# Reading the Interface of a Minibinder, Edit by Edit

The target is a molybdate transport system regulatory protein from Hydrogenothermaceae, or possibly one domain of it. Its site combines an exposed strand, the neighboring helices and the N-terminal tail.

Target sequence: MRYKIKFKVWLEKDKDIIMGLGRDKLLREIDKQGSISKAAKEVGMSYKKAWSFIKTMEKRLGIKLIETKRGGKGGGGAYLTDDAKRLLKDFEKITDAFERLTRELSKDE

The starting design is a 65-residue minibinder: LKGKAELEIKRKRRRPPEPDGLVTKIRKKGVEVAGKEVILTVIIENVKNEELANRVVRKVYEKAQ

Co-folded model of the target and the binder:
Amino acid sequence: MRYKIKFKVWLEKDKDIIMGLGRDKLLREIDKQGSISKAAKEVGMSYKKAWSFIKTMEKRLGIKLIETKRGGKGGGGAYLTDDAKRLLKDFEKITDAFERLTRELSKDE
Amino acid sequence: LKGKAELEIKRKRRRPPEPDGLVTKIRKKGVEVAGKEVILTVIIENVKNEELANRVVRKVYEKAQ
């Protein structure tokens, strides 16, 4: 008899979560939509919570994750920094490795 | 507001109804992500024993390097 293995993975620093558990989805959605407000709505969190996640990650990692555009020419926007894109990419390598290995171990799922 | 409602509604989760539902939490220190030292935390469900769960996490982290 074979069991279906499930996993949940996230990253922590200094007692805070700094990646995963919605933070990855939030950042990807910001990149997609160019707007923290719209991204927060899409992923089902308040704007205040979305900013709190971002600020906590930036503080603990010592990097800037979001750059904002002044609203002078088509409205303001928000964009991922190169550091944020690297953080997402590195985290996705880990989650992809977990997904592959657990799928292999679970067999035929 | 939706955020506040989250606190109270989902007492019943998608529990694995399966009998061997070993749930293991593993924290691996010294992991490097984006040039920063972080802790990798993993919850694994339905692994036969804790030792196997630890090996899975270790192998996955090593492959992700």

Binder strand 4 pairs with the target through backbone hydrogen bonds to target K6, K8, W10 and E12, while binder helix 1 rests against target I94, A97, F98 and L101. All structures and outcomes here are computed, and would need experiments to confirm them.

## 1. T41F

Binder T41, on strand 4, pairs backbones with target W10, rests against it and hydrogen-bonds to target E12. Does T41F bring stronger predicted binding than the running best, so far the starting design?

No, predicted binding weakens greatly, and no reliable pose emerges. A phenyl ring cannot replace threonine's hydrogen bond, and it probably crowds the tryptophan.

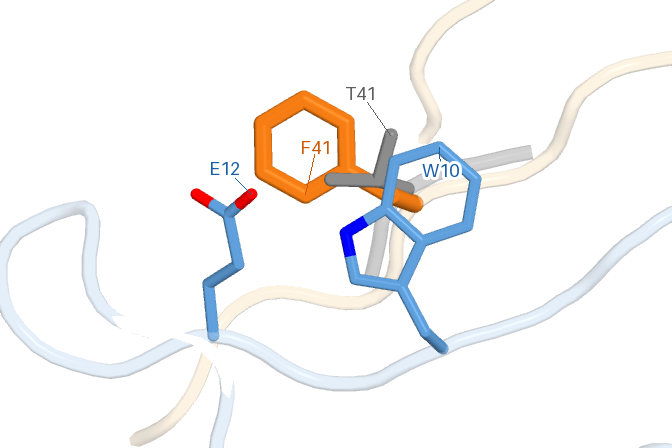
T41F beside target W10 and E12, with the old side chain gray, the new one orange and target residues blue. Throughout, dashed lines are the polar contacts of just the one model drawn; the discussion ignores those that don't recur across predictions.

## 2. T24I and K63L

Neither T24, on binder strand 2, nor K63, on helix 1, keeps steady contact with the target. Is the T24I, K63L design predicted to bind more tightly or more loosely?

More tightly, and both edits enter the running best. I24 makes no lasting contact, but L63 settles against target A97 and F98. Binder I44 gains target F98, and binder L52 and R55 gain target L105, while binder V47, V57 and V60 give up some packing. Leucine plausibly suits this nonpolar patch better than lysine, though the credit cannot be divided between the edits.

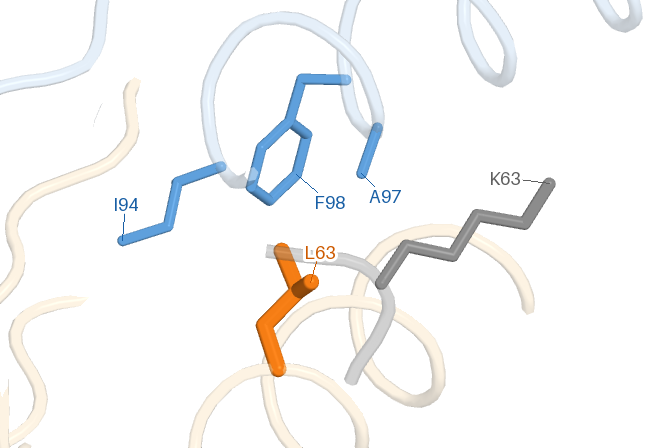
K63L with target I94, A97 and F98, the old binder overlaid on the new pose.

## 3. N46F

On strand 4, binder N46 touches target Y3 and hydrogen-bonds to the backbone of target K4. Does N46F strengthen modelled binding?

No, it stays about the same, so N46 remains. The phenylalanine lies against target I5 instead, and that packing may offset the lost hydrogen bond.

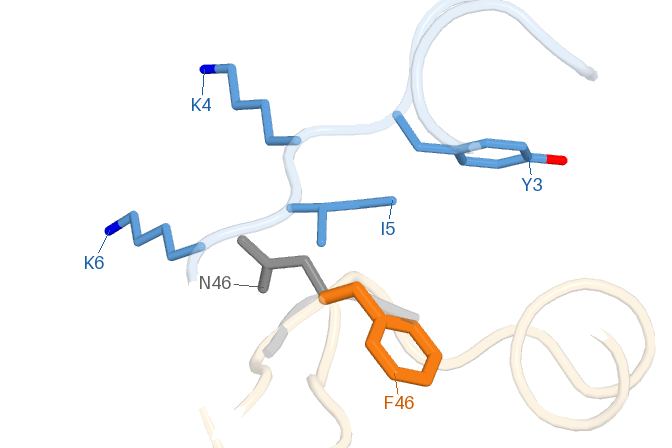
N46F with target Y3, K4, I5 and K6.

## 4. V42I

Binder V42, midway along strand 4, nestles against target V9 and F98. Does V42I outperform the running best in predicted binding?

No, they perform alike, and valine stays. Isoleucine has the same partners, while binder R55 slips off target L105. The extra carbon seems to fit without adding anything.

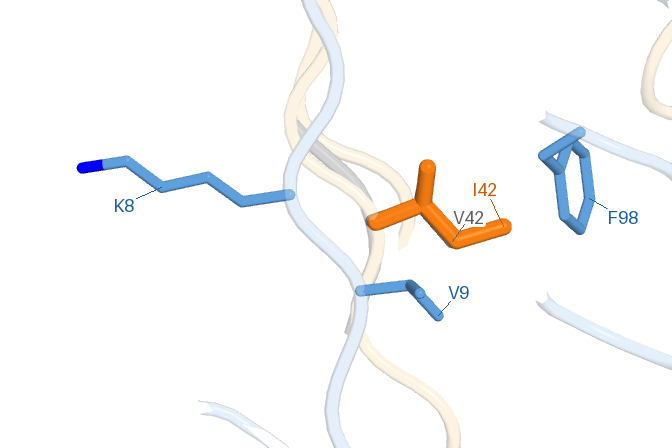
V42I with target K8, V9 and F98.

## 5. R27K and K36A

Binder R27, on strand 2, forms a salt bridge with target E12. Binder K36, on strand 4, lies against target L61 and hydrogen-bonds to its backbone. Do R27K and K36A bring stronger computed binding?

No, it is far weaker, and both are dropped. K27 holds no steady contact, A36 meets target I18, and the pose shifts, breaking hydrogen bonds to target D90 and K13. The longer side chains may have anchored this end of the interface, but either edit could be responsible.

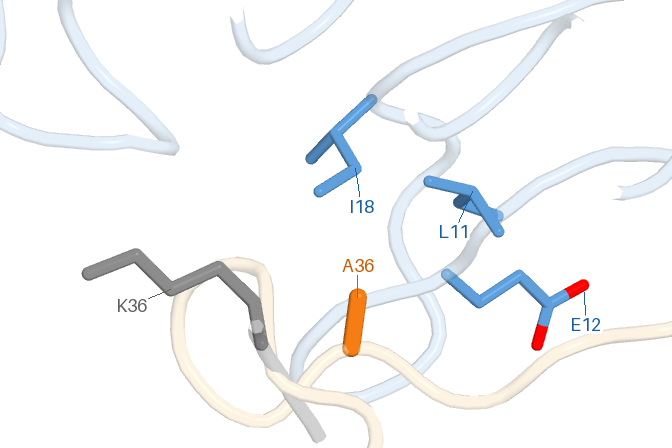
K36A with target L11, E12 and I18, the old binder overlaid on the new pose.

## 6. E18D

Binder E18 sits in a loop, against target Y3. With E18D, should we expect tighter or looser binding?

Neither; the prediction is about level, and E18 stays. The shorter aspartate loses the tyrosine, which suggests that this contact is worth little.

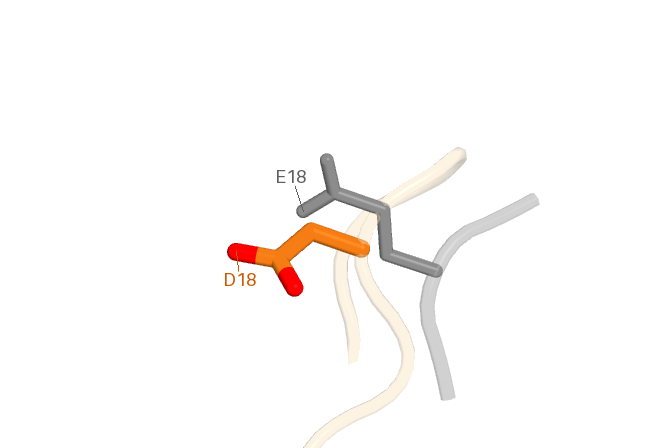
E18D, the old binder overlaid on the new pose, with no target residue near enough to draw.

## 7. V33N and K48Y

Binder V33, on strand 3, touches target L11, and binder K48, in a loop, touches target E109. Do V33N and K48Y strengthen predicted binding?

No, it gets weaker, and neither is kept. N33 only grazes target K13, and Y48 turns to target Y3. Despite some gains elsewhere, the salt bridge to target E12 disappears, as does binder A34's packing against target R86 and L87. A polar amide may be a poor partner for leucine, although this design does not separate the edits.

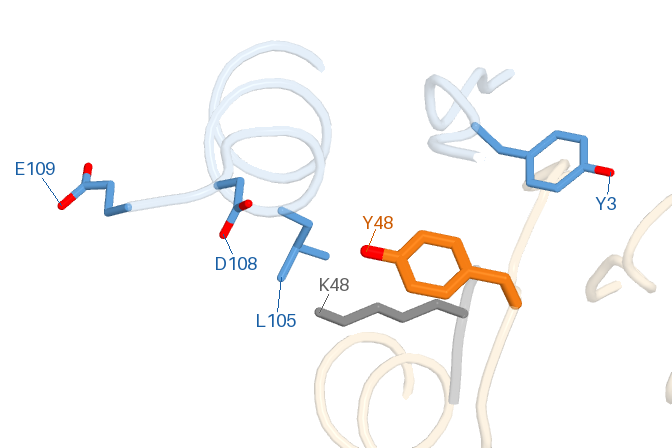
K48Y with target Y3, L105, D108 and E109.

## 8. E18Y

Return to binder E18, the loop residue leaning on target Y3. Is E18Y predicted to outperform the running best at binding?

Yes, it is, and the edit is carried forward. Y18 itself has no steady target partner. Elsewhere, binder L40 reaches target I94 and binder L52 reaches target I5, while binder V60 leaves target F98. The effect may be indirect, since the contacts at position 18 do not explain it.

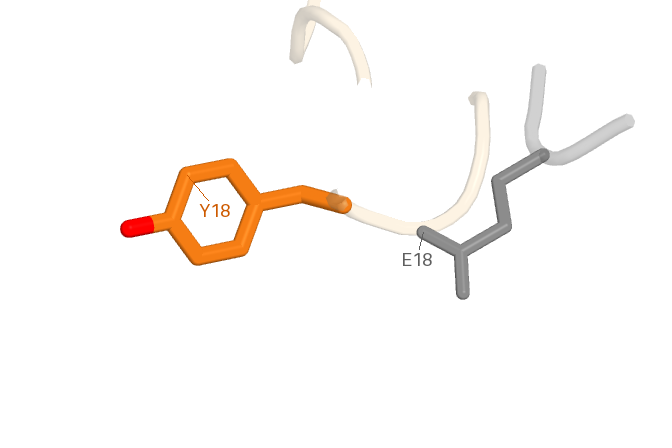
E18Y, the old binder overlaid on the new pose, with no target residue near enough to draw.

## 9. G21T

Binder G21, on strand 2, has no lasting contact with the target. Does G21T bring stronger modelled binding?

No, it matches the running best, which keeps glycine. Threonine finds no partner either. Packing around target Y3 grows while backbone hydrogen bonds to it vanish, perhaps an even trade.

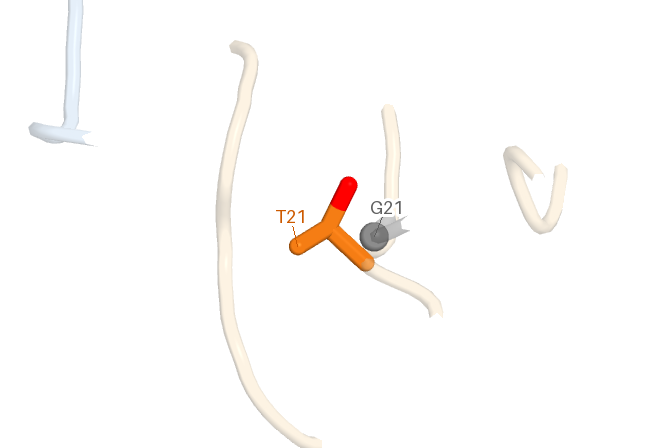
G21T, with no target residue near enough to draw.

## 10. E45R

Binder E45, on strand 4, pairs its backbone with target K6. Is the E45R design expected to bind more tightly or more loosely?

Neither; it fares about as well and is set aside. Arginine preserves the pairing and lies along target K6, but brings its positive charge close to target K8. Packing and repulsion may cancel.

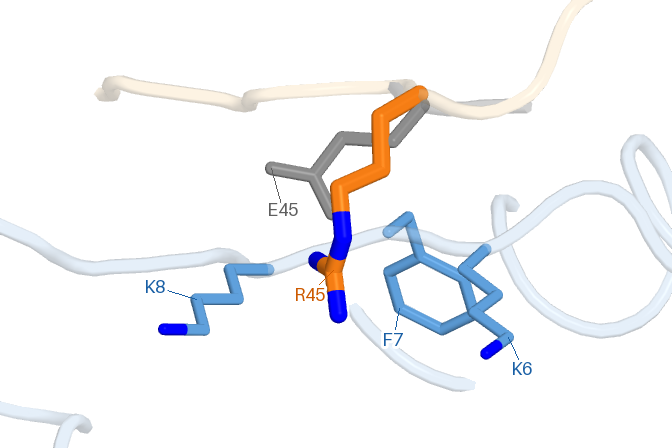
E45R with target K6, F7 and K8.

## 11. V23G

Binder V23, on strand 2, makes no steady target contact. Does V23G strengthen computed binding?

No, it gets weaker, so valine stays. Glycine makes no contact either, yet binder L40 and L52 lose target I94 and I5, respectively. Valine favors strands and glycine is flexible, so the edit probably loosens the fold that supports the interface.

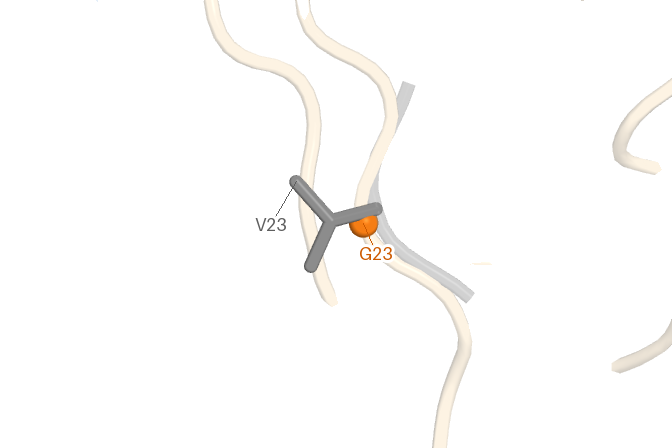
V23G, with no target residue close enough to show.

## 12. V42T

Consider binder V42 again, tucked against target V9 and F98. Does V42T outperform the running best in predicted binding?

No, it underperforms and is dropped. Threonine keeps both partners and even hydrogen-bonds to the backbone of target K8, while contacts around target Y3 rearrange. Since isoleucine is tolerated here, the likely cost is burying a hydroxyl among nonpolar groups.

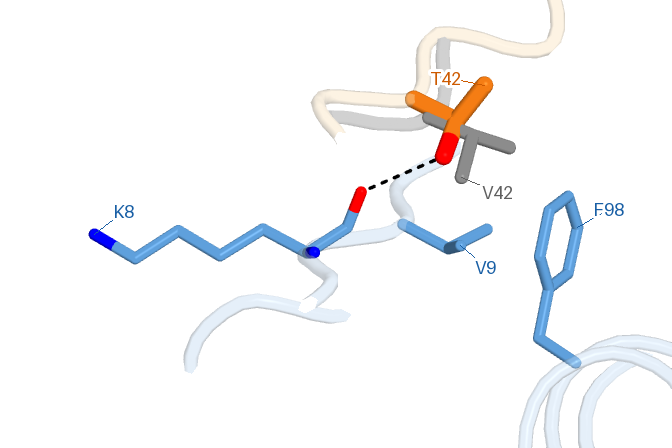
V42T with target K8, V9 and F98.

## 13. I44E and K48L

Binder I44, on strand 4, presses on target F98. Binder K48 now touches target Y3 and makes a backbone hydrogen bond to it. Do I44E and K48L bring stronger predicted binding?

No, it weakens sharply, and the running best stands. E44 lies along target I5, K6 and F7, hydrogen-bonding to the backbone of the latter two, while L48 loses touch with the target. Binder E45's pairing with target K6 and binder R55's salt bridge to target D108 both break. A charge in this hydrophobic seam may disrupt strand pairing, though K48L could share the blame.

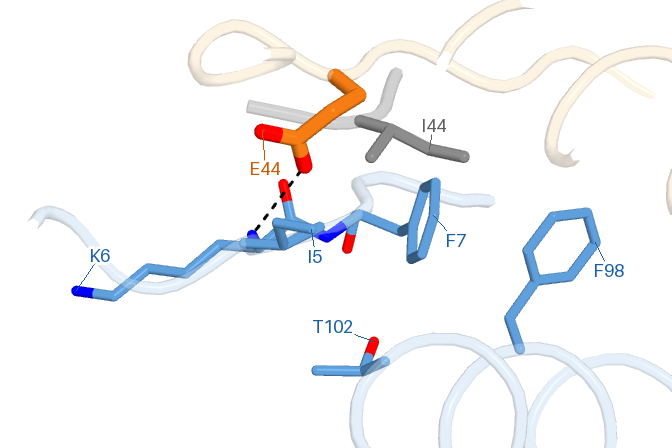
I44E with target I5, K6, F7, F98 and T102.

## 14. L63E

Binder L63, on helix 1, covers target A97 and F98. Is L63E modelled to bind more tightly or more loosely?

More loosely, so leucine stays. Glutamate, like the original lysine, makes no steady contact. This single edit supports the idea that the patch prefers a nonpolar partner.

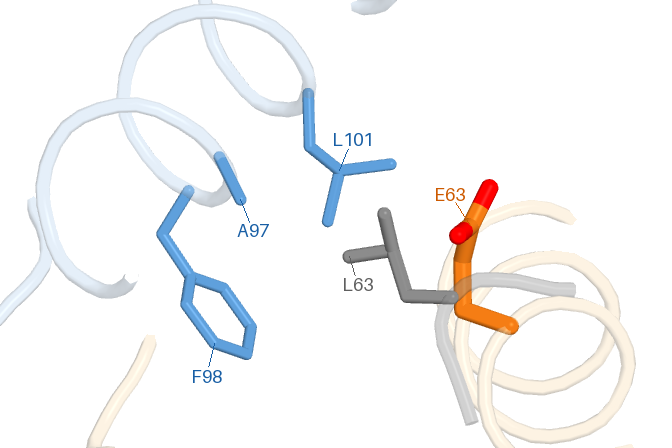
L63E with target A97, F98 and L101.

## 15. E45Y and V47P

On strand 4, binder E45 pairs with target K6, and binder V47 just brushes target Y3 and I5. Do E45Y and V47P strengthen predicted binding?

No, it becomes far weaker, and both are discarded. Y45 keeps the pairing and lies against target K6 and K8, while P47 skims target Y3. However, binder N46 loses its hydrogen bonds to target Y3 and K4, and binder I44 leaves target F98. Proline, rigid and lacking a backbone NH, may distort the strand, but its effect is not isolated.

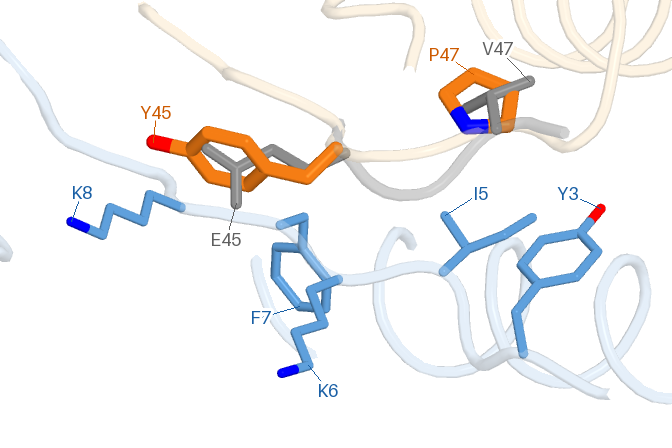
E45Y and V47P with target Y3, I5, K6, F7 and K8.

## 16. L52Y

Binder L52, on helix 1, touches target Y3, I5 and L105. Does L52Y outperform the running best in computed binding?

Yes, and it becomes the running best. Tyrosine keeps target L105 and hydrogen-bonds to the backbone of target D108. Binder R14 and Y18 now rest on the target's tail, though backbone hydrogen bonds to target Y3 are lost. A ring tipped with a hydroxyl seems well suited to a spot offering both a nonpolar surface and accessible backbone.

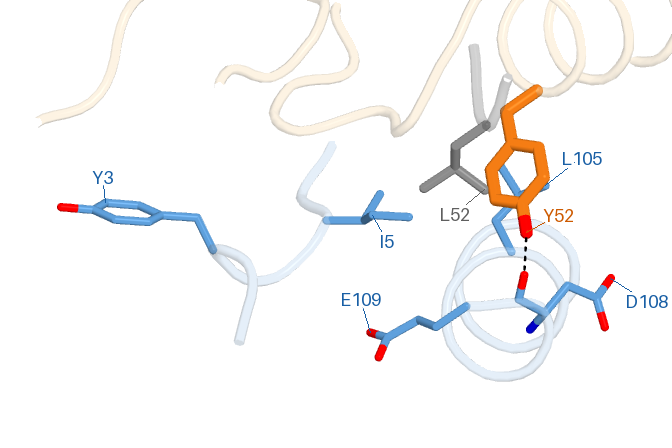
L52Y with target Y3, I5, L105, D108 and E109.

## 17. G21E

Binder G21 now lightly touches target R2. Does G21E bring stronger predicted binding?

No, it is much weaker, and glycine remains. Glutamate merely grazes target Y3, binder R14 and Y18 lose that tyrosine, and binder P19 loses target R2. Threonine is tolerated in an earlier design, so glutamate's length or charge may be what unsettles the loop, or the loop may now leave less room.

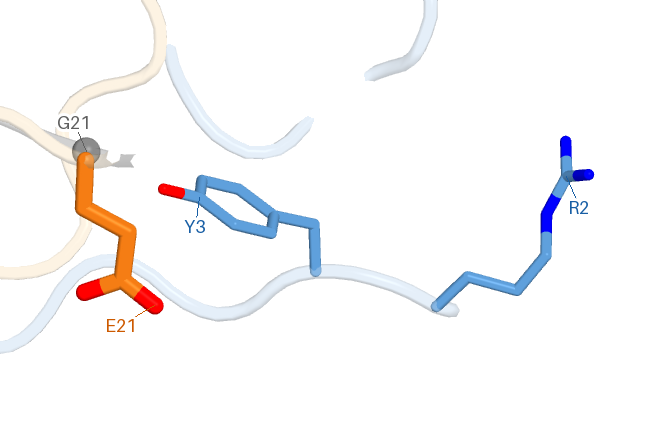
G21E with target R2 and Y3.

## 18. A34S

Binder A34, in a loop, sits against target R86 and L87, and its backbone hydrogen-bonds to target D90. Is A34S predicted to bind more tightly or more loosely?

Neither; it does about as well, and alanine stays. Serine adds a hydrogen bond to target D90 but gives up target R86, apparently a balanced exchange.

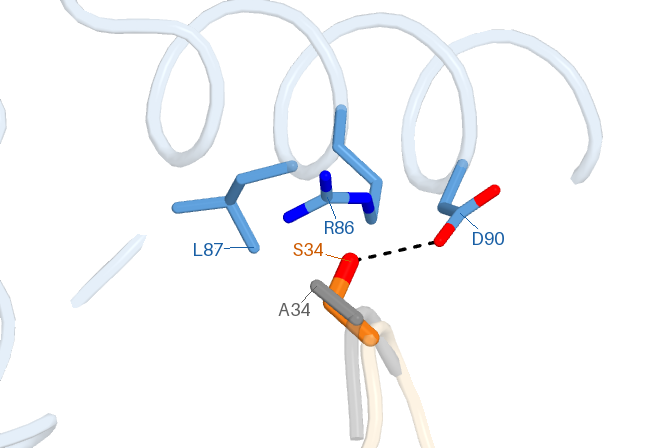
A34S with target R86, L87 and D90.

## 19. A34L and I39R

Binder A34 still contacts target R86, L87 and D90, while binder I39, on strand 4, pairs with and rests on target E12. Do A34L and I39R strengthen modelled binding?

No, it gets weaker, and neither is kept. L34 touches target D83, R86 and L87 but lacks the bond to D90. R39 keeps the pairing and forms a salt bridge with target E12, while binder R27 loses its own. Hydrogen bonds to target L61 and K13 also go. The new bridge may merely replace the old one, and leucine may displace the loop, but their effects cannot be separated.

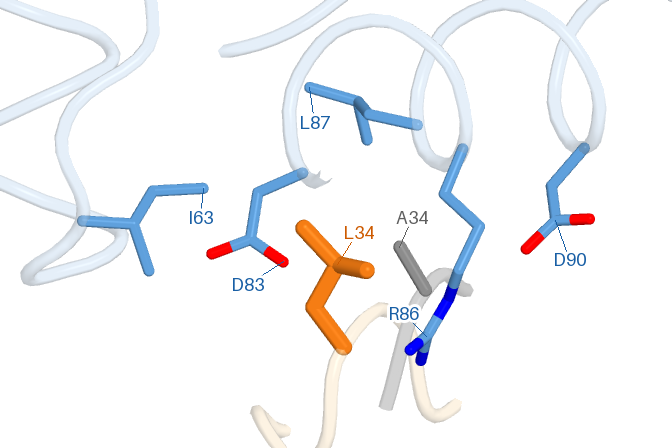
A34L with target I63, D83, R86, L87 and D90.

## What the predictions favor

The best design overall is design 16, carrying T24I, K63L, E18Y and L52Y. Its predicted binding is far better than the starting design's, and its interface is modelled with confidence.

Final sequence: LKGKAELEIKRKRRRPPYPDGLVIKIRKKGVEVAGKEVILTVIIENVKNEEYANRVVRKVYELAQ

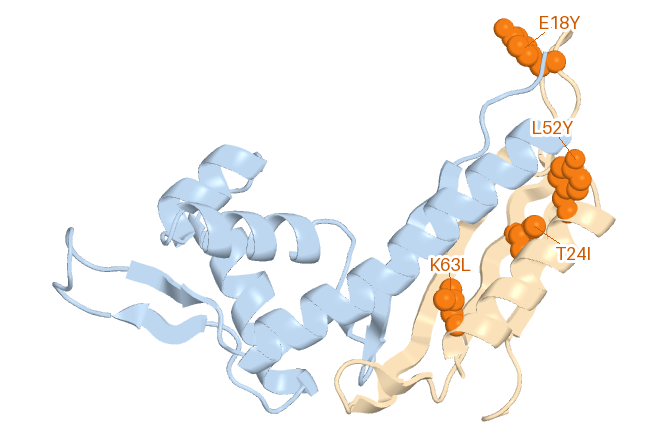
The whole final complex, target pale blue and binder pale orange, with side chains that differ from the start as orange spheres.

What, then, does this target want? The predictions favor a binder strand paired along target K6 to E12, with a small hydrogen-bonding threonine at binder position 41 and nonpolar side chains at 42 and probably 44, facing target F98. On the binder's helix, they favor leucine at 63 against target A97 and F98, and tyrosine at 52 against target L105 and D108. Tyrosine at binder position 18 also helps, and ends up beside the target's tail. Binder R27, V33 and K36 appear worth preserving, though that evidence comes only from paired edits.

The predictions disfavor a bulky ring at binder position 41, a polar group at 42, glutamate at 21 or 63, and glycine at the supporting position 23. Glutamate at 44 and proline at 47 are suspect too. Positions 34, 45 and 46 each tolerate a substitution without benefit. An added hydrogen bond or salt bridge is not enough by itself to improve predicted binding, so weigh each one against the packing and pairing it disturbs.